# Tuning a minibinder against a DUF551 protein

The target was a DUF551 domain-containing protein from Enterobacterales.

Target sequence: MSWISVDDELPKVTRSFELFIINSDKGIGVAYYSPHDGFKNVHINGSVQHSHHDITHWMQLPHPPASK

Starting minibinder: SELRMKQRLLRMMQEDFPLSTFIIRSYNEALRYIKEQLDLDPNDQEYLDAQRLVRMLRSNSIASLKMLGREIEDVKREVAALEAEAANQ

Co-folded model of the target and the binder:
């Protein structure tokens, strides 16, 4: 299990509505990622965040390999 | 006004609820996949670490969702009371 710094690499979206595990200044959570909007629909410590926080690292949520 | 503020809060909480349920379902799907991989190789440390992390995230989200559900019902009652008060003025 390894964190990826947002300064080194951003998520590659292989499916629509893909969730990523994120680390932030307020804790660990999940978010969607879009190349246009960045991280969105951020949840930290199990709660929806309505203001964006500094996301420093991410990692893939385990899932079956992408079909394409 | 207090009524408008409570109505906006209620709407926000009601929109948050299905997002949180979807995220919990996504954790369940991830845990199912992780279990399938661990059935194949029970000593795969990367999947064991992932299992522990996703279980923690899921536990936090379930706890928060239960609290949100109770809060939604509380705010609904507050809105109903304020609406009744406004109608009598």
């Amino acid at each position: 299990m390894s964190w990826i710094s947002v300064d080194d690499e951003l998520p590659k979206v292989t499916r629509s509505f893909e969730l990523f595990i994120i680390n932030s200044d307020k804790g660990i959570g999940v978010a969607y990622y879009s190349p246009h909007d960045g991280f969105k629909n951020v949840h930290i410590n199990g709660s929806v965040q309505h203001s964006h926080h500094d996301i420093t690292h991410w990692m893939q949520l385990p899932h079956p390999p992408a079909s394409k | 006004s207090e009524l408008r503020m409570k109505q906006r809060l209620l709407r926000m909480m009601q929109e948050d609820f299905p997002l949180s349920t979807f995220i919990i379902r996504s954790y369940n799907e991830a845990l199912r996949y992780i279990k399938e991989q661990l059935d194949l190789d029970p000593n795969d440390q990367e999947y064991l670490d992932a299992q522990r992390l996703v279980r923690m995230l899921r536990s936090n989200s379930i706890a928060s969702l239960k609290m949100l559900g109770r809060e939604i019902e509380d705010v609904k009652r507050e809105v109903a009371a304020l609406e009744a008060e406004a109608a009598n003025q």

All structures and outcomes here were predicted rather than measured, and real binding may differ.

## Helix 1 and the target's H43 to H50 loop

Trial 1 made two substitutions in binder helix 1, M12L and L19A. M12 rested against target H50, while binder L19 only grazed target H43. The predicted interface was about as good as that of the starting design, which remained the reference, meaning the best design so far. L12 kept only a faint contact with target H50, and A19 still grazed target H43. Neither original side chain seemed essential.

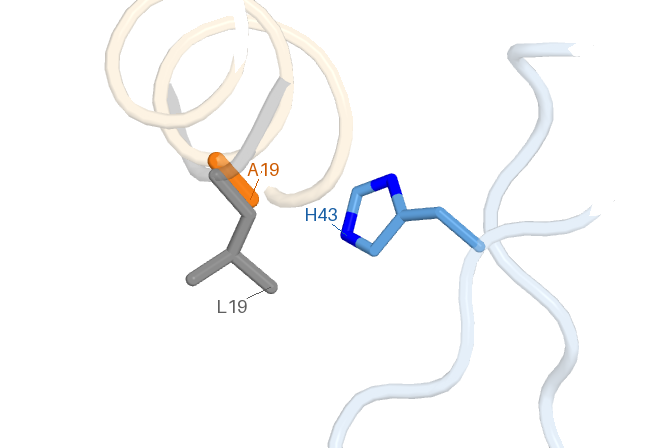
L19A beside target H43, with the old side chain in gray, the new one in orange and target residues in blue. Dashes in these pictures mark polar contacts in a single prediction; a bond that most other predictions lack is treated as absent in the text.

Trial 2 paired D16L with Y27I, both in helix 1. D16 lay against target V48 and hydrogen-bonded to target H50, and Y27 covered V30 on a target strand. Given these substitutions, the binder was expected to bind much the same, and they were not kept. L16 lost the hydrogen bond and only brushed target N41 and V48, while I27 still met target V30. Contacts gained elsewhere, including a hydrogen bond from binder S20 to target H43, may have compensated.

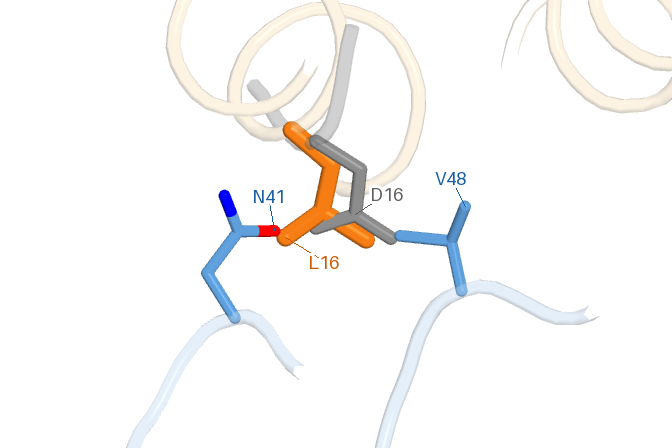
D16L near target N41 and V48, with the old binder laid onto the new pose.

Trial 3 tried D16Y alone, replacing the same aspartate beside target V48 and H50. The predicted outcome for target engagement was a loss. The variant could not be placed reliably on the target, so its contacts offered no explanation. Since leucine had been tolerated, the bulk of the ring was a likelier problem than the missing charge.

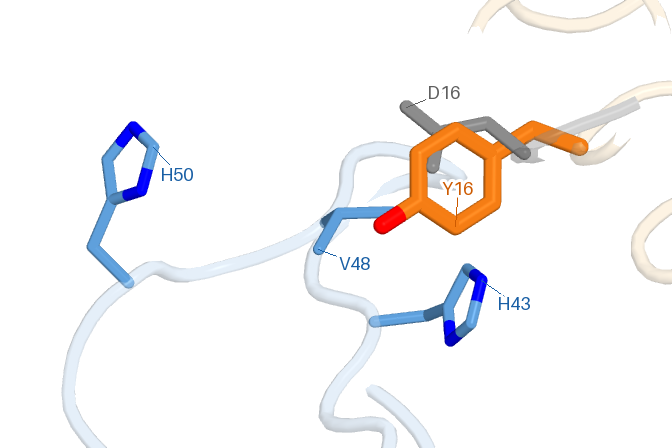
D16Y with target H43, V48 and H50.

## The target's strands and flanking loops

Trial 4 combined Y33V in helix 1 with V54Y in helix 2. Y33 lay along the target's proline-rich loop, touching P62, H63, P64 and P65, and V54 skimmed target L61 and P62. The binder was now predicted to bind far less readily, and no dependable arrangement of the complex emerged. Aromatic rings stack well on prolines, so valine may have removed an important surface, though a bulky tyrosine at binder position 54 could also have crowded the interface.

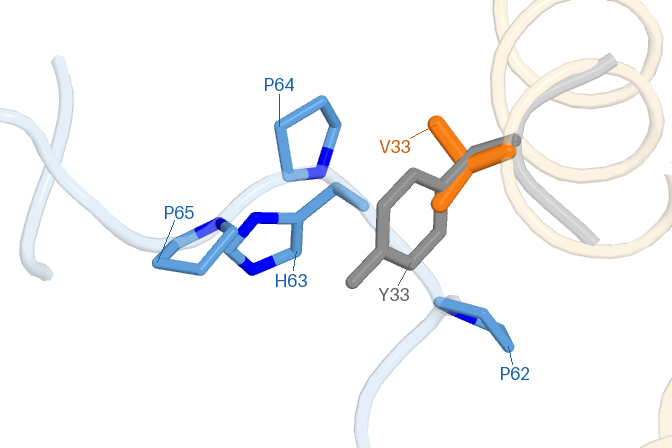
Y33V against target P62, H63, P64 and P65, with the variant laid onto the earlier design's pose.

Trial 5 introduced L57N and S64E in helix 2. L57 sat on the target's strand residues I21 and I28, while S64 touched target G46 and hydrogen-bonded to the backbone of target N45. The modelled interface was far worse than the reference's, and the binder's position became uncertain. A polar amide suits two isoleucines poorly, and glutamate may not fit where serine approached the backbone. Either could have caused the loss.

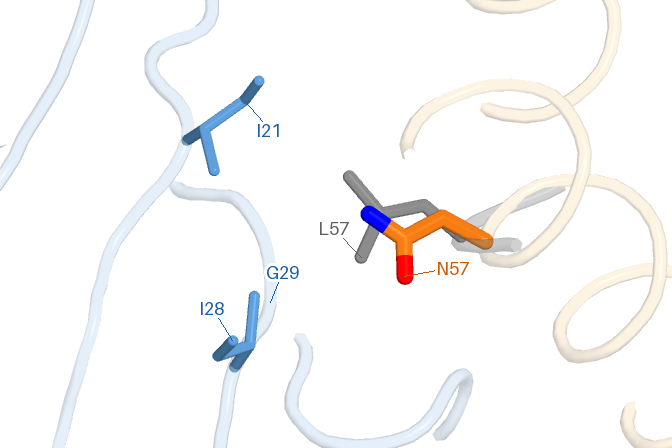
L57N near target I21, I28 and G29, with the variant laid onto the earlier design's pose.

Trial 6 tested I34T and L53I. I34, in helix 1, contacted target P62, and L53, in helix 2, nestled among target M1, I21 and M59. With this pair, the binder was expected to bind about as well, so the reference stood. T34 hardly reached target P62, and I53 kept target I21 and M59 but lost M1. New contacts from binder A30, M56 and L57 possibly made up the difference.

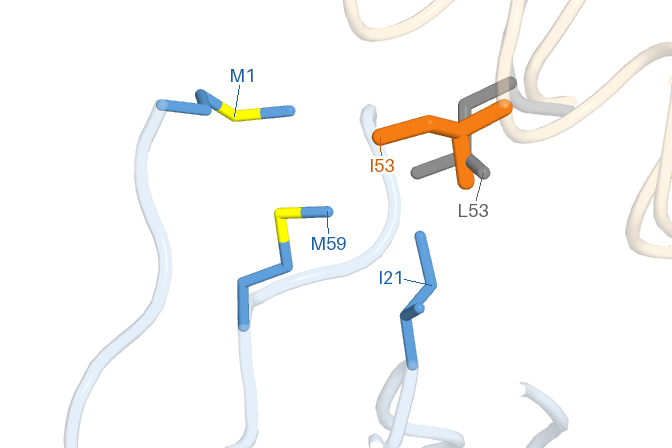
L53I among target M1, I21 and M59.

Trial 7 made S20N and I34L in helix 1. S20 lightly touched target H43 and V48, and I34 leaned on target P62. The computed outcome for engagement was essentially no change, and neither was retained. N20 remained at the fringe of the target loop, while L34 preserved the proline contact. Together with the threonine result, this suggested some freedom at binder position 34.

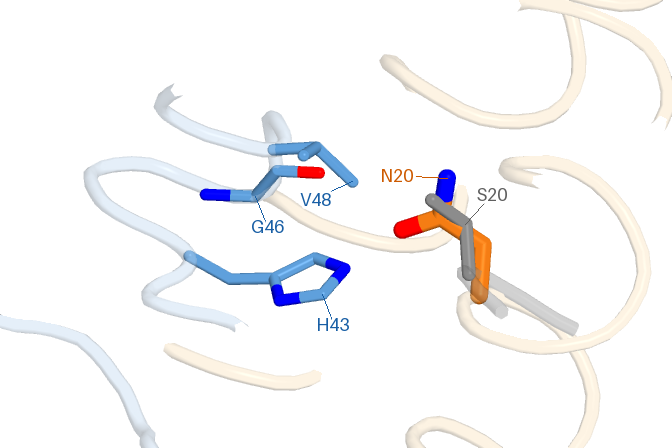
S20N beside target H43, G46 and V48.

Trial 8 joined D16S to L19I. D16 held its contacts with target V48 and H50, and binder L19 just reached target H43. The binder was now predicted to bind less readily. S16 had no consistent partner on the target, and I19 only grazed target N41 and H43. Serine may have been too short to reach the loop, although this trial did not separate the two substitutions.

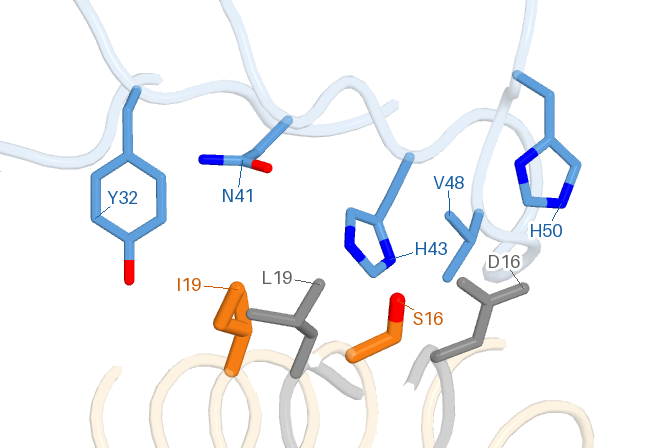
D16S and L19I with target Y32, N41, H43, V48 and H50.

Trial 9 combined Y33Q with D49L. Y33 spanned target P62 through P65, whereas D49, in helix 2, made only glancing contact with target M1. The predicted interface was far worse than that of the reference, with no trustworthy placement of the binder. D49L could have contributed, but both variants lacking Y33 had now fared very badly, which pointed to a need for its ring against the prolines.

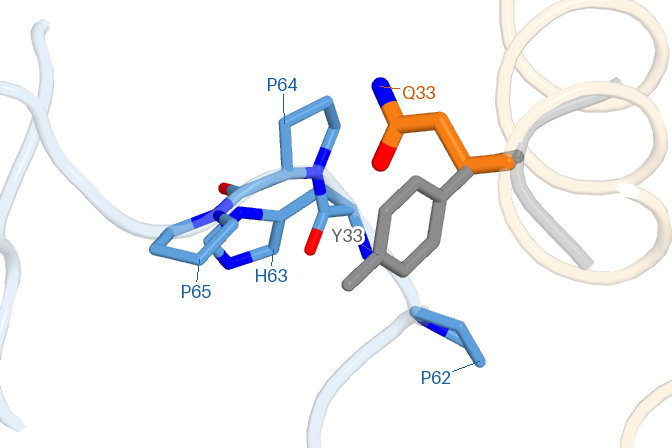
Y33Q against target P62, H63, P64 and P65, with the variant laid onto the earlier design's pose.

## Around target Y32 and the N41 to G46 stretch

Trial 10 tried S61N alone, at a helix 2 serine that brushed target G46. Given asparagine, the binder was expected to bind much as before, leaving the starting design as the reference. N61 touched target H43 and G46 only faintly, apparently too little to matter.

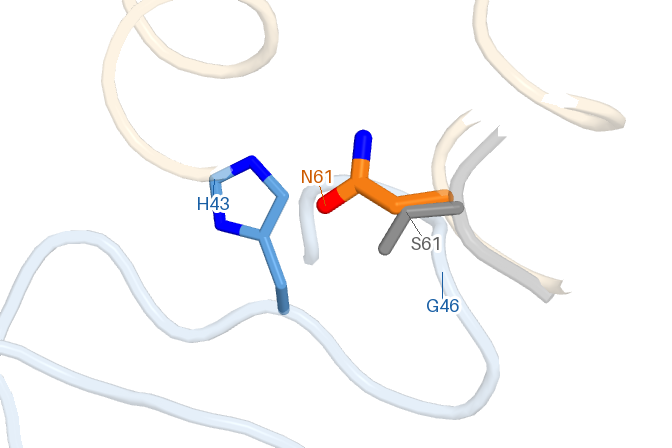
S61N near target H43 and G46.

Trial 11 made F22M and S26E in helix 1. F22 rested on target Y32, and S26 scarcely reached target L19 and L61. The predicted outcome for engagement was an improvement, and this variant became the reference. M22 settled against target F17, while E26 lay on target L19 and hydrogen-bonded to target Y32, which binder I23 also now touched. Glutamate plausibly supplied the reach that serine lacked, offering its carbon chain to the leucine and its carboxylate to the tyrosine. Neither substitution was tested alone, however.

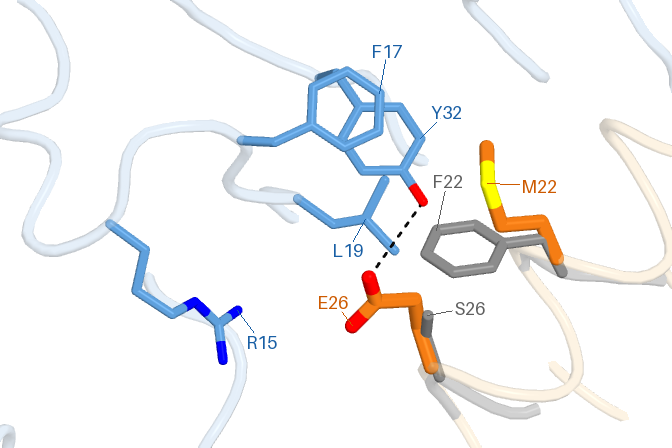
S26E and F22M with target R15, F17, L19 and Y32.

Trial 12 introduced N60Q in helix 2, where the asparagine skimmed target N45 and G46. The binder was predicted to bind about as readily as before, and the substitution was left out. Q60 made fuller contact with target N45, but extra contact with this polar loop residue seemed to be worth little.

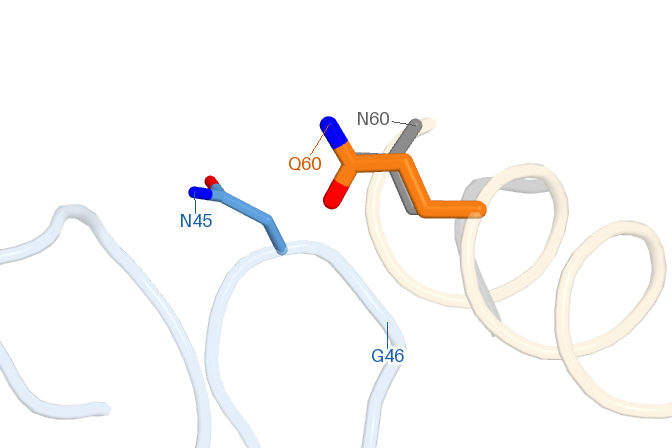
N60Q beside target N45 and G46.

Trial 13 revisited L19I on its own. In the reference, binder L19 grazed target N41 and H43. The modelled interface was better than the reference's, and I19 was carried forward. It fitted against target N41, and binder L57 gained contact with target G29. Isoleucine branches closer to the backbone, which may have placed its bulk nearer the loop. This also made D16S the likelier cause of the loss in trial 8, although the reference had changed in between.

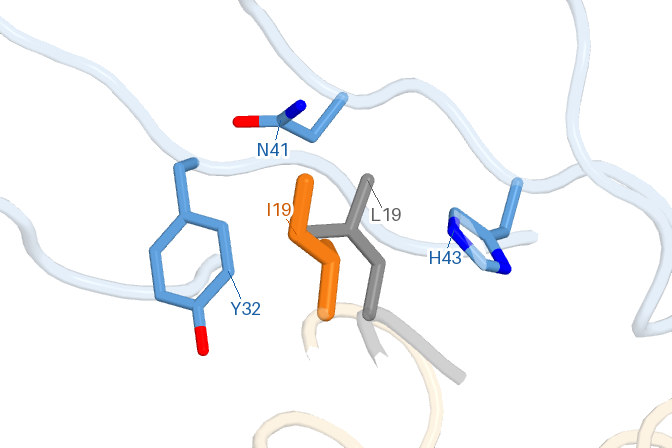
L19I with target Y32, N41 and H43.

Trial 14 paired N60Q with S61T. By now N60 rested on target N45, while S61 still only brushed target G46. With both substitutions, the binder was expected to bind about the same, so neither was adopted. Q60 and T61 largely reproduced the old contacts, and a new hydrogen bond from binder S20 to target H43 brought no evident benefit.

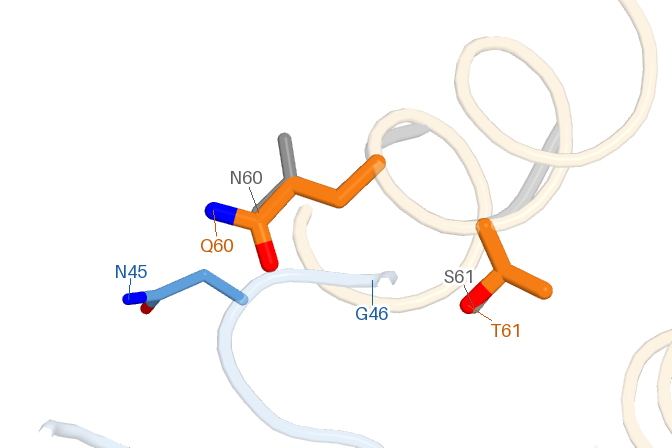
N60Q and S61T beside target N45 and G46.

## The hydrophobic face around target I21, V30 and L61

Trial 15 combined Y27L with S61N. Y27 lay on target V30, and S61 was at the edge of target G46. The computed outcome for engagement was an improvement, and both entered the reference. L27 only lightly touched target L19, V30 and L61, but N61 now sat against target G46. Binder L57 reached target V30, E26 added packing against target Y32, and S20 hydrogen-bonded to target H43.

Removing the large ring may have let the helices settle differently. Still, S61N alone and the pair containing Y27I had both been neutral in the starting design, so the gain may have depended on this combination or on the substitutions already kept.

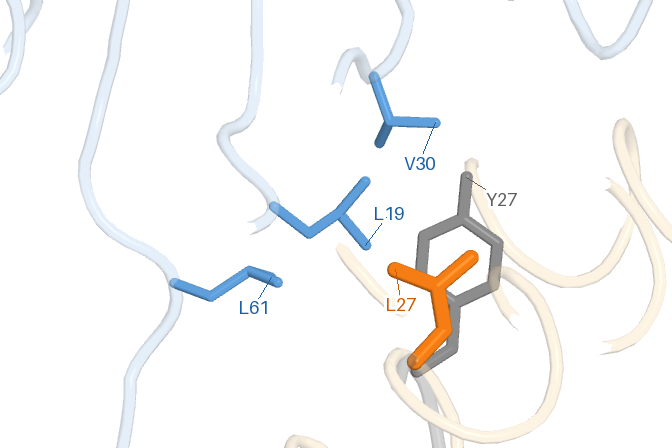
Y27L among target L19, V30 and L61.

Trial 16 made A30I in helix 1 and L53F in helix 2. A30 touched target L61, and L53 touched target I21. The binder was now predicted to bind less readily, and the reference stayed. I30 still met target L61, and F53 spread across target W3, I21, I28 and M59. However, binder E26 lost its contact with target L19, and binder E46 lost a hydrogen bond to the backbone of target M1. One or both larger side chains may have propped the surfaces apart, gaining local contact at a cost elsewhere.

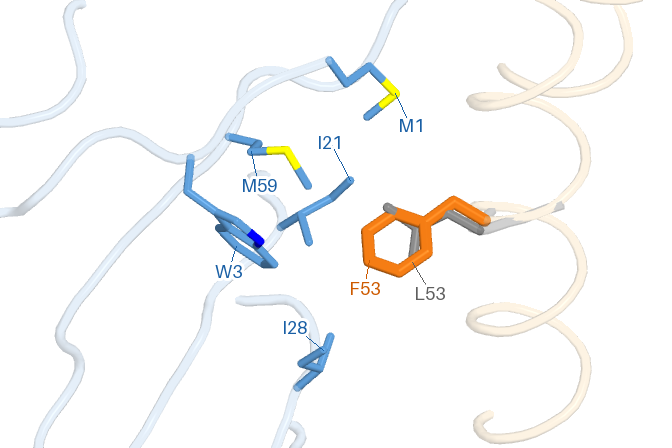
L53F among target M1, W3, I21, I28 and M59.

## The whole interface

The best design came from trial 15 and carried L19I, F22M, S26E, Y27L and S61N. Its interface was modelled with confidence and predicted to be far better than the starting one.

Final sequence: SELRMKQRLLRMMQEDFPISTMIIRELNEALRYIKEQLDLDPNDQEYLDAQRLVRMLRSNNIASLKMLGREIEDVKREVAALEAEAANQ

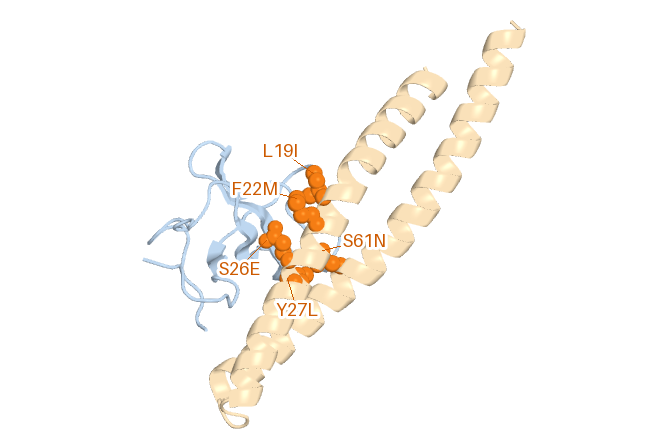
The final complex, with the target in pale blue, the binder in pale orange and side chains that differ from the start as orange spheres.

The predictions favored a binder that covered the target's strands with medium-sized hydrophobic side chains. In the final design, binder I23 lay on target L19, V30 and Y32, binder L53 on target I21, and binder L57 on target I21, G29 and V30. Next to this patch, they favored a small A30 against target L61 and the aromatic Y33 along the proline-rich loop, with more latitude at binder position 34.

Around that core, they favored polar side chains with suitable reach. Binder E26, introduced alongside M22, hydrogen-bonded to target Y32 and in the final model formed a salt bridge with target R15. Binder D16 and S20 hydrogen-bonded to target H50 and H43, respectively, and the small S64 bonded to target S47 and the backbone of G46. Isoleucine at binder position 19, against target N41, was the only gain traced to a single substitution, while L27 and N61 were favored as a pair.

The predictions argued against tyrosine, and probably serine, at binder position 16. On the evidence of paired substitutions, they also disfavored giving up the ring at 33, combining a polar residue at 57 with glutamate at 64, and enlarging 30 and 53 together.